# Mutating a nanobody against a C-type lysozyme inhibitor domain

The target was a C-type lysozyme inhibitor domain-containing protein from Burkholderiales.

Target sequence: MTHSRSALAACAVLALLGSASANAAPAPGHYDARLCVATSDAAPSCGPARVDWRSGQRVQVQISDVVYRLKLHSSQLDVVLMQGSMQLDEFSADYAWQGDTLQFADRDKGARYELQLGARKR

Starting nanobody, numbered sequentially along the chain: DVQLVESGGGLVQAGGSLGLSCAASGTNVKYYVAGWYRQAPGKQREMVATSSSTGKAFYADSAKGRFTISRDNAKNTVYLQMNSLKPEDTAVYYCNYISPYAIPFFPTYWGQGTQVTVSS

Backbone model:
Amino acid sequence: MTHSRSALAACAVLALLGSASANAAPAPGHYDARLCVATSDAAPSCGPARVDWRSGQRVQVQISDVVYRLKLHSSQLDVVLMQGSMQLDEFSADYAWQGDTLQFADRDKGARYELQLGARKR
Amino acid sequence: DVQLVESGGGLVQAGGSLGLSCAASGTNVKYYVAGWYRQAPGKQREMVATSSSTGKAFYADSAKGRFTISRDNAKNTVYLQMNSLKPEDTAVYYCNYISPYAIPFFPTYWGQGTQVTVSS
Repeated sequence: MTHSRSALAACAVLALLGSASANAAPAPGHYDARLCVATSDAAPSCGPARVDWRSGQRVQVQISDVVYRLKLHSSQLDVVLMQGSMQLDEFSADYAWQGDTLQFADRDKGARYELQLGARKR
Repeated sequence: DVQLVESGGGLVQAGGSLGLSCAASGTNVKYYVAGWYRQAPGKQREMVATSSSTGKAFYADSAKGRFTISRDNAKNTVYLQMNSLKPEDTAVYYCNYISPYAIPFFPTYWGQGTQVTVSS
């Protein structure tokens, strides 16, 4: 009886934790994700997202008809938020990785974002 | 409750100018994308101008060079200055606010509208 194959799932979980990948960007591709945002005036608001992680650290995070266009640089990222052809928001922020979660904040508005990357679809 | 009240509409001659205001209550305008839209009789509502939460402005082609959107966060108010008005600018003008922080729905709040009439 090979319940050790379930223990290999634990080893896969350890590999998925990616604790050594604090400086490593995700591989380009499509991801399921969850985006959460919290302001000082409101409880966190979250929704399912689809992520297109492109080469050159250009990222599109889509929720319904809204797209966050991210560009990650060495210490900061740029954000442009679009609904169709209408720009809703723009800012730059410091960012950090916490496992598979990209964290960044719009300090002027006190808005904190977490992009929780899930499974790679392709 | 978020409430938006437009004011400043009226009758004006072609070539004239009119300033619209959109006062908000029940929220802080600095957290919102603001927009001005218009609807003429028998037509669909169309975007005229929007302002990102940081004040970056975007305009429909029909408004560029003639209309200016602006914000006064201290007065919790968004403005539309309309210059060089034409009869085809005649419409009910609505302001709206969109929350970029209430995901995934990005709710939109509308005012009741203010009539602008441009006579030839």

All structures and outcomes here were predicted by computation, and none was measured in an experiment.

## I98->L

The first candidate changed I98 in the binder's CDR3, which rested against target M86. I98->L was predicted to make a far worse binder than the starting design, which remained the current lead.

No reliable binding pose emerged. Leucine is about as large and hydrophobic as isoleucine, so the position of the branch may have mattered.

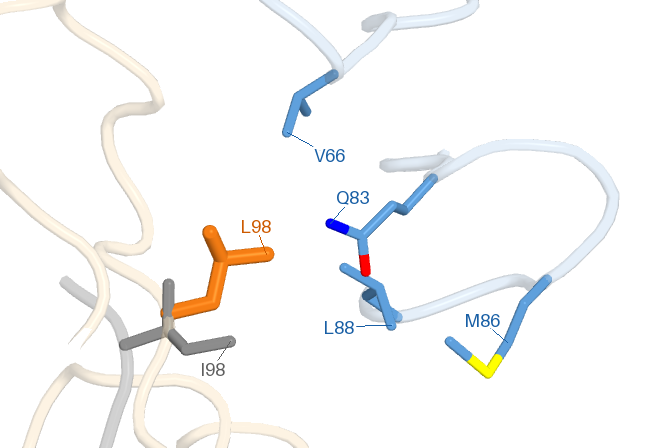
I98->L near target V66, Q83, M86 and L88, with the old side chain in gray, the new one in orange and target residues in blue. Each close-up shows one of several predicted models, with close polar atoms joined by dashes; a bond that most other predictions lack is treated as absent in the text.

## F58->Y

This mutation added a hydroxyl to F58 in CDR2, whose ring lay against target Q87. With F58->Y on the binder, predicted binding was about level with the current lead, and the mutation was not kept.

The tyrosine preserved the packing and added a hydrogen bond to target Q87. That bond may only have repaid the cost of taking the polar groups out of water.

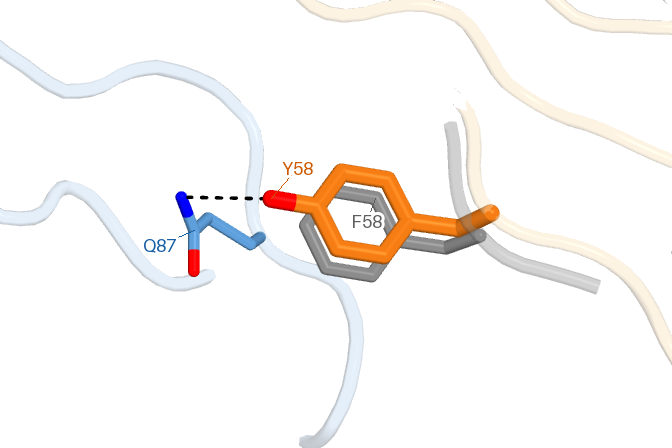
F58->Y beside target Q87.

## P104->G

P104 in CDR3 sat against target G47. For the binder in complex with the target, P104->G was computed to reduce affinity sharply, and it was dropped.

The variant could not be placed on the target with confidence. Proline restricts the backbone whereas glycine frees it, so the loop may have lost a shape it needed.

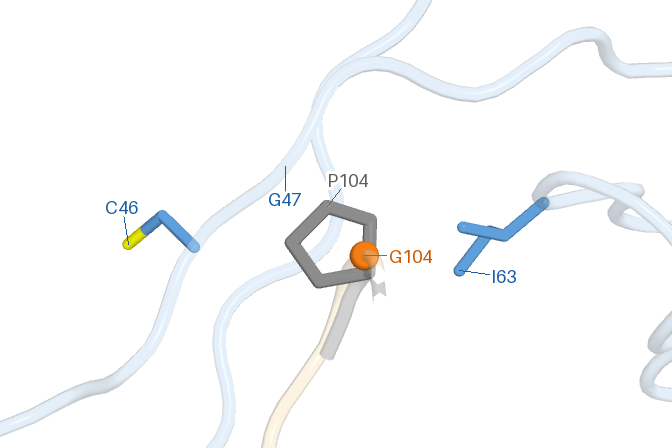
P104->G with target C46, G47 and I63.

## Y31->F/S53->D/Y101->P

Y31 in CDR1 hydrogen-bonded to target D41 and touched both D41 and K109. S53 in CDR2 hydrogen-bonded to target D89, and Y101 in CDR3 covered target V37, T39 and A111. Owing to Y31->F/S53->D/Y101->P, the modelled complex weakened greatly, and the current lead stood.

There was no dependable pose to inspect. A lost hydroxyl, an acid beside target D89 and a proline replacing an aromatic ring were all plausible causes, but none was isolated.

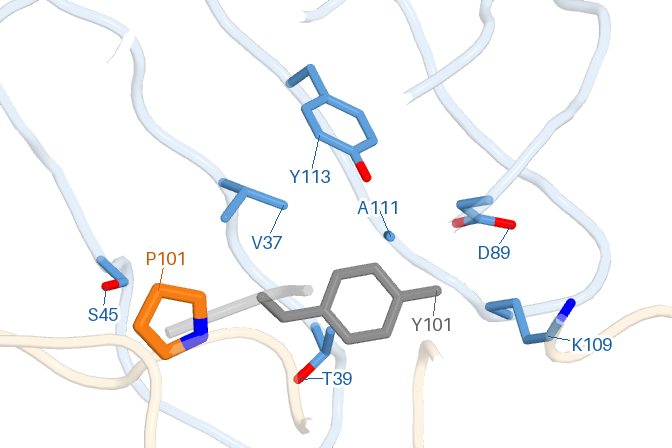
Y101->P, overlaid on the earlier design's pose, with target V37, T39, A111 and Y113 among the residues drawn.

## I98->Y/Y101->W/I103->Y

This candidate enlarged three CDR3 side chains. Binder I98 touched target M86, and binder Y101 met target V37, T39 and A111. Binder I103 nestled among target L35, C36, V37, S45, C46 and I63, with a backbone hydrogen bond to S45. With the three mutations in place, the binder was predicted to fall far short of the current lead, and none was kept.

Its placement was uncertain. The larger rings may have overcrowded the interface, though no single one could be blamed.

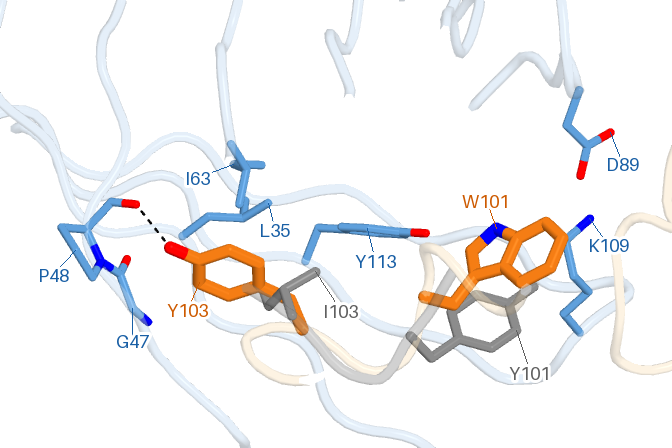
I103->Y and Y101->W with target residues including L35, G47, I63 and Y113.

## Y101->K/P104->Q/F106->M

In CDR3, Y101 contacted target V37, T39 and A111, P104 met target G47, and F106 lay on target I63, V66 and Y68. The combination probably made a worse binder and was set aside.

The pose shifted. Binder K101 retained only target T39, Q104 grazed target I63, and M106 found no stable partner. The hydrogen bonds from binder Y31 and I103 disappeared. New packing by binder V33 on target D89, and by framework M47 on target M86 and L88, apparently could not replace what the three rings had provided.

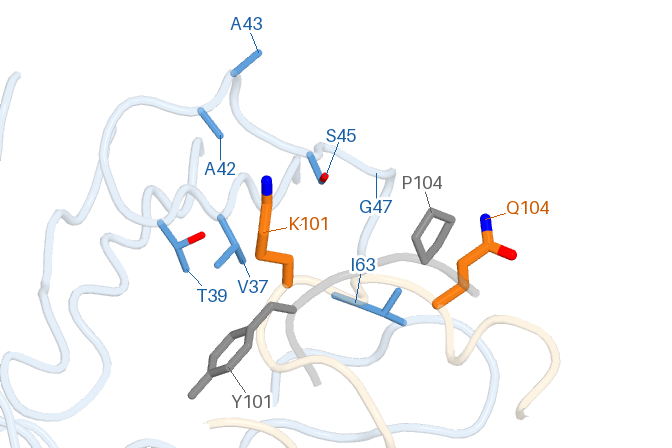
Y101->K and P104->Q with target residues including V37, T39, G47 and I63.

## A102->S

A102 in CDR3 only brushed target S45. A102->S left computed binding essentially flat against the current lead, so alanine stayed.

Serine made the same marginal contact, suggesting that neither small side chain contributed much.

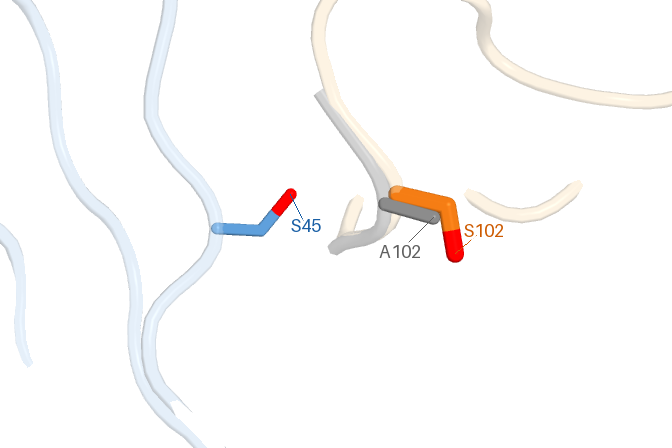
A102->S next to target S45.

## K30->Y

K30 in CDR1 made only glancing contact with target K109. In the modelled complex, K30->Y enhanced affinity, and this candidate became the current lead.

The tyrosine packed against target K109 and hydrogen-bonded to the backbone of target D108. Binder S53 gained a hydrogen bond to target K109, while binder Y31 lost its packing on target D41. The benefit may have come from the new contacts, from removing a positive charge near a target lysine, or from both.

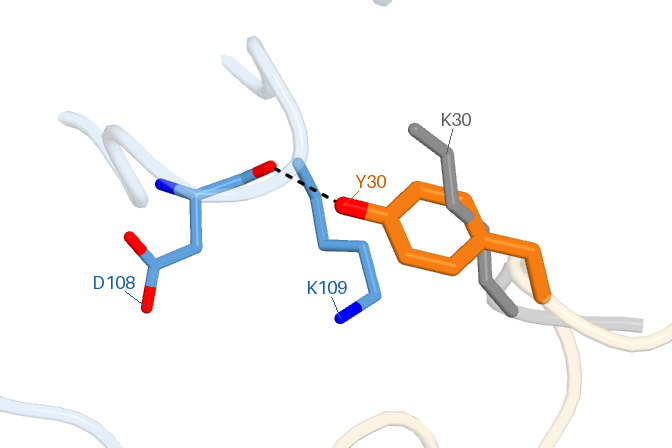
K30->Y with target D108 and K109.

## Y30->R/Y31->F/P104->R

In the current lead, CDR1 residues Y30 and Y31 both leaned on target K109, and Y30 also bonded to the target's D108 backbone. P104 in CDR3 now touched target I63 and made a backbone hydrogen bond to target S64. Owing to these three mutations, the complex was expected to weaken severely, and they were discarded.

No trustworthy pose was found. Positive charge returning near target K109 and the loss of the loop's proline were possible reasons, both consistent with the earlier single mutations.

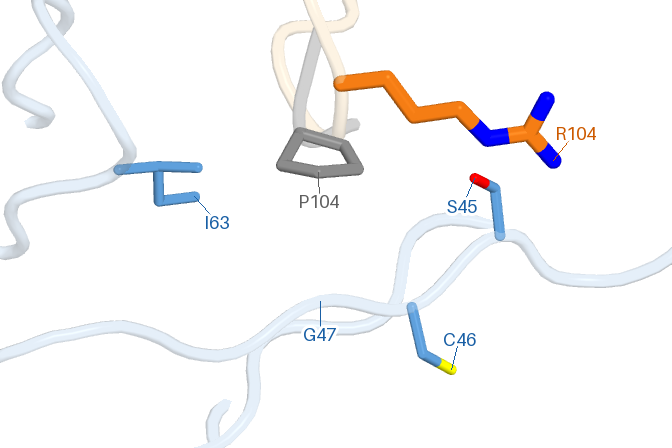
P104->R with target S45, C46, G47 and I63.

## F106->P

F106 in CDR3 covered the hydrophobic patch of target I63, V66 and Y68. With F106->P in place, the binder underperformed the current lead by a wide predicted margin, so phenylalanine was retained.

Proline scarcely reached target V66. The hydrogen bonds from binder S53 to target K109 and from binder P104 to target S64 were lost, although framework M47 gained contact with target M86. Proline was probably too small to cover the patch and may also have distorted the loop.

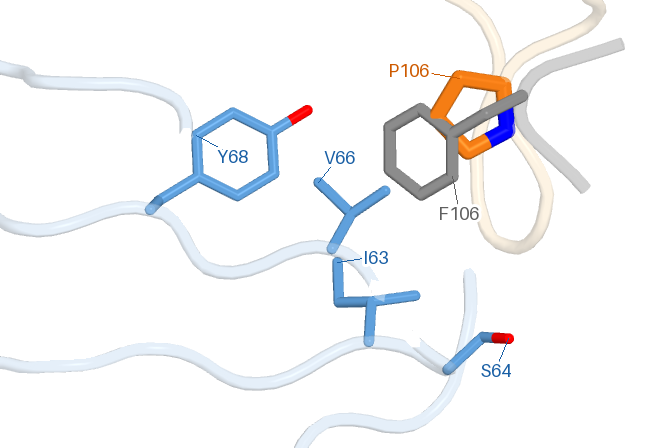
F106->P with target I63, S64, V66 and Y68.

## Y101->F/I103->L/F106->P

Within CDR3, Y101 touched target T39 and A111, and F106 lay on target I63, V66 and Y68. Binder I103 contacted target L35, V37, S45, C46 and I63, keeping its backbone bond to S45. The triple mutant was predicted to be a far worse binder and was not pursued.

It gave no convincing pose. F106->P had been very damaging alone, so the result said little about the two conservative mutations accompanying it.

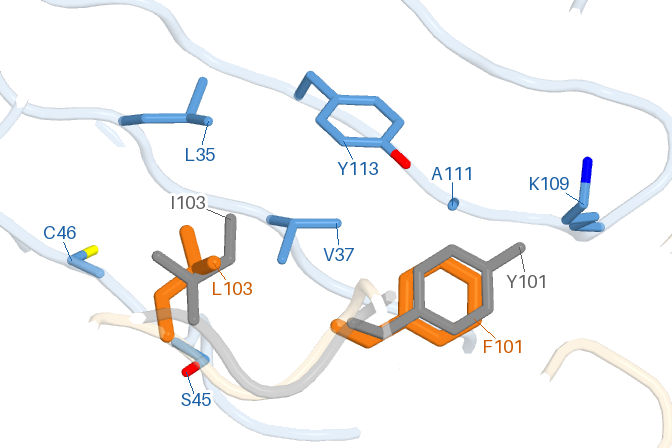
I103->L and Y101->F with target residues including L35, V37, S45 and A111.

## F58->Y in the Y30 background

F58 in CDR2 still rested on target Q87. With F58->Y on this binder, predicted binding was again about level, and the current lead was unchanged.

This time the tyrosine held no consistent contact with the target. The contacts did not explain why that loss carried no apparent cost.

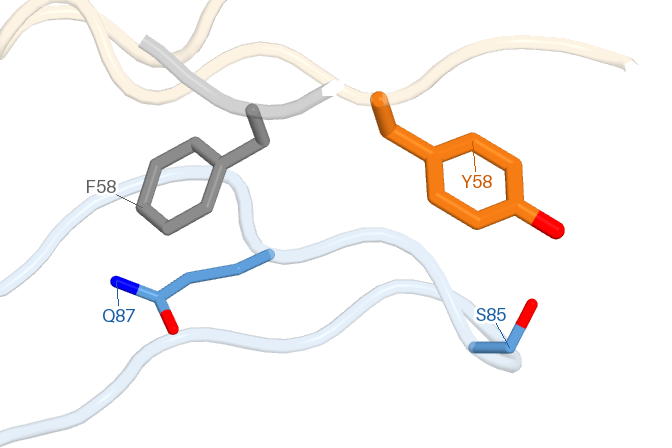
F58->Y with target S85 and Q87.

## Y30->L/S53->G/P100->I

Y30 in CDR1 engaged target K109 and the D108 backbone, S53 in CDR2 hydrogen-bonded to target D89 and K109, and P100 in CDR3 only skimmed target Y68 and L81. For the binder in complex with the target, the combination was computed to enhance affinity. All three mutations passed into the current lead.

Binder I100 now packed against target L81, whereas binder L30 and G53 hardly touched target K109. Binder Y31 gained contact with target T39, and framework Y37 and M47 with target M86. Added hydrophobic packing may have outweighed the lost hydrogen bonds, but no mutation could be credited individually.

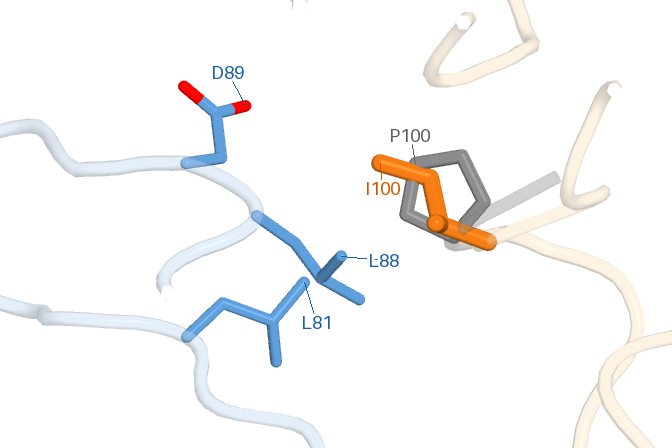
P100->I with target L81, L88 and D89.

## G53->E

G53 in CDR2 was only just in contact with target K109. After G53->E, the modelled complex held about as well as before, and glycine stayed.

The glutamate lay against target K109 without forming a salt bridge. Binder S52 gained packing on target D89 and binder Y101 a backbone hydrogen bond to target S45, while binder I98 lost contact with target L88. These changes may have roughly cancelled.

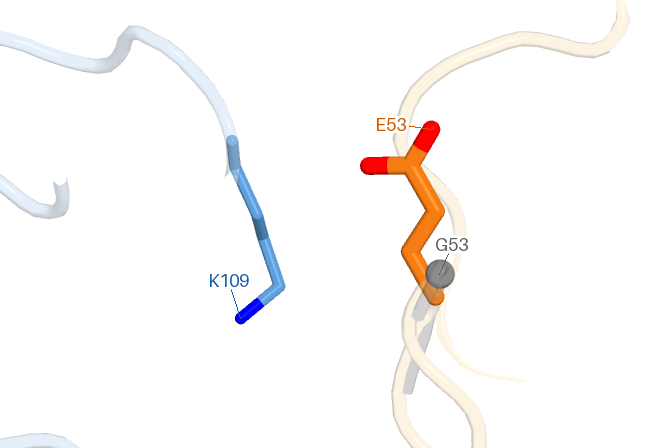
G53->E beside target K109.

## T54->D

T54 in CDR2 sat against target D108 and K109. With T54->D in place, the binder was predicted to outperform the current lead, and the mutation was kept.

The aspartate preserved the packing on target K109 and formed a salt bridge with it, and binder S52 gained contact with target D89. The bridge presumably outweighed two unfavorable pairings: binder D54 lay near the target acids D89 and D108, and binder K56 near target K109.

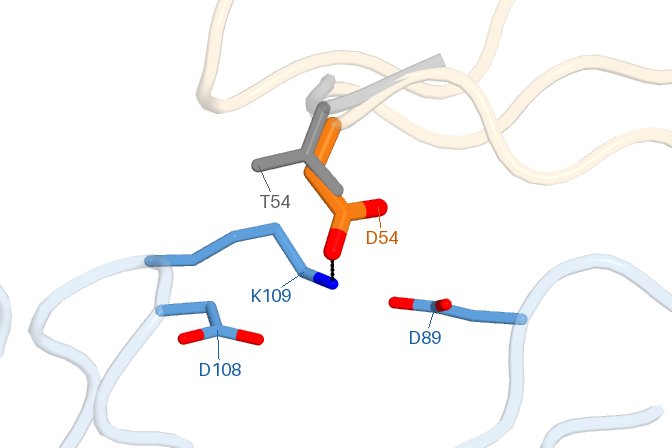
T54->D with target D89, D108 and K109.

## K30->L/S53->G/T54->D/P100->I

The best design overall carried these four mutations. It had a confidently modelled interface and was predicted to bind far better than the starting nanobody.

Final sequence: DVQLVESGGGLVQAGGSLGLSCAASGTNVLYYVAGWYRQAPGKQREMVATSSGDGKAFYADSAKGRFTISRDNAKNTVYLQMNSLKPEDTAVYYCNYISIYAIPFFPTYWGQGTQVTVSS

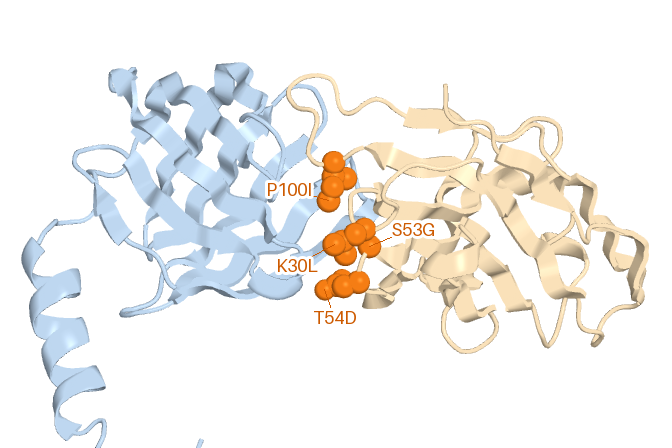
The whole final complex, with the target in pale blue, the binder in pale orange and the side chains that differ from the start as orange spheres.

## What the predictions favored for this target

The predictions favored a hydrophobic CDR3 fitted against the target's strands. Binder I103 sat on target L35, C36, V37 and C46, with a backbone bond to S45. Aromatic Y101 covered target V37, T39 and A111, and aromatic F106 covered target I63, V66 and Y68. Single mutations supported keeping binder I98, P104 and F106. The case for binder Y101, I103 and I100, the last against target L81, rested on contacts and combined mutations.

Near target K109, the favored binders had uncharged tyrosine or leucine at position 30, and the best added aspartate at 54. Placement of the acid seemed to matter, since glutamate at 53 brought no gain. Binder V33, Y37, M47, T50 and F58 lined the target strand from M86 to E90, and extra hydroxyls at binder positions 58 and 102 made little difference.

The predictions argued against leucine at binder position 98, glycine at 104 and proline at 106, and against combinations that brought larger rings or positive charges into CDR3.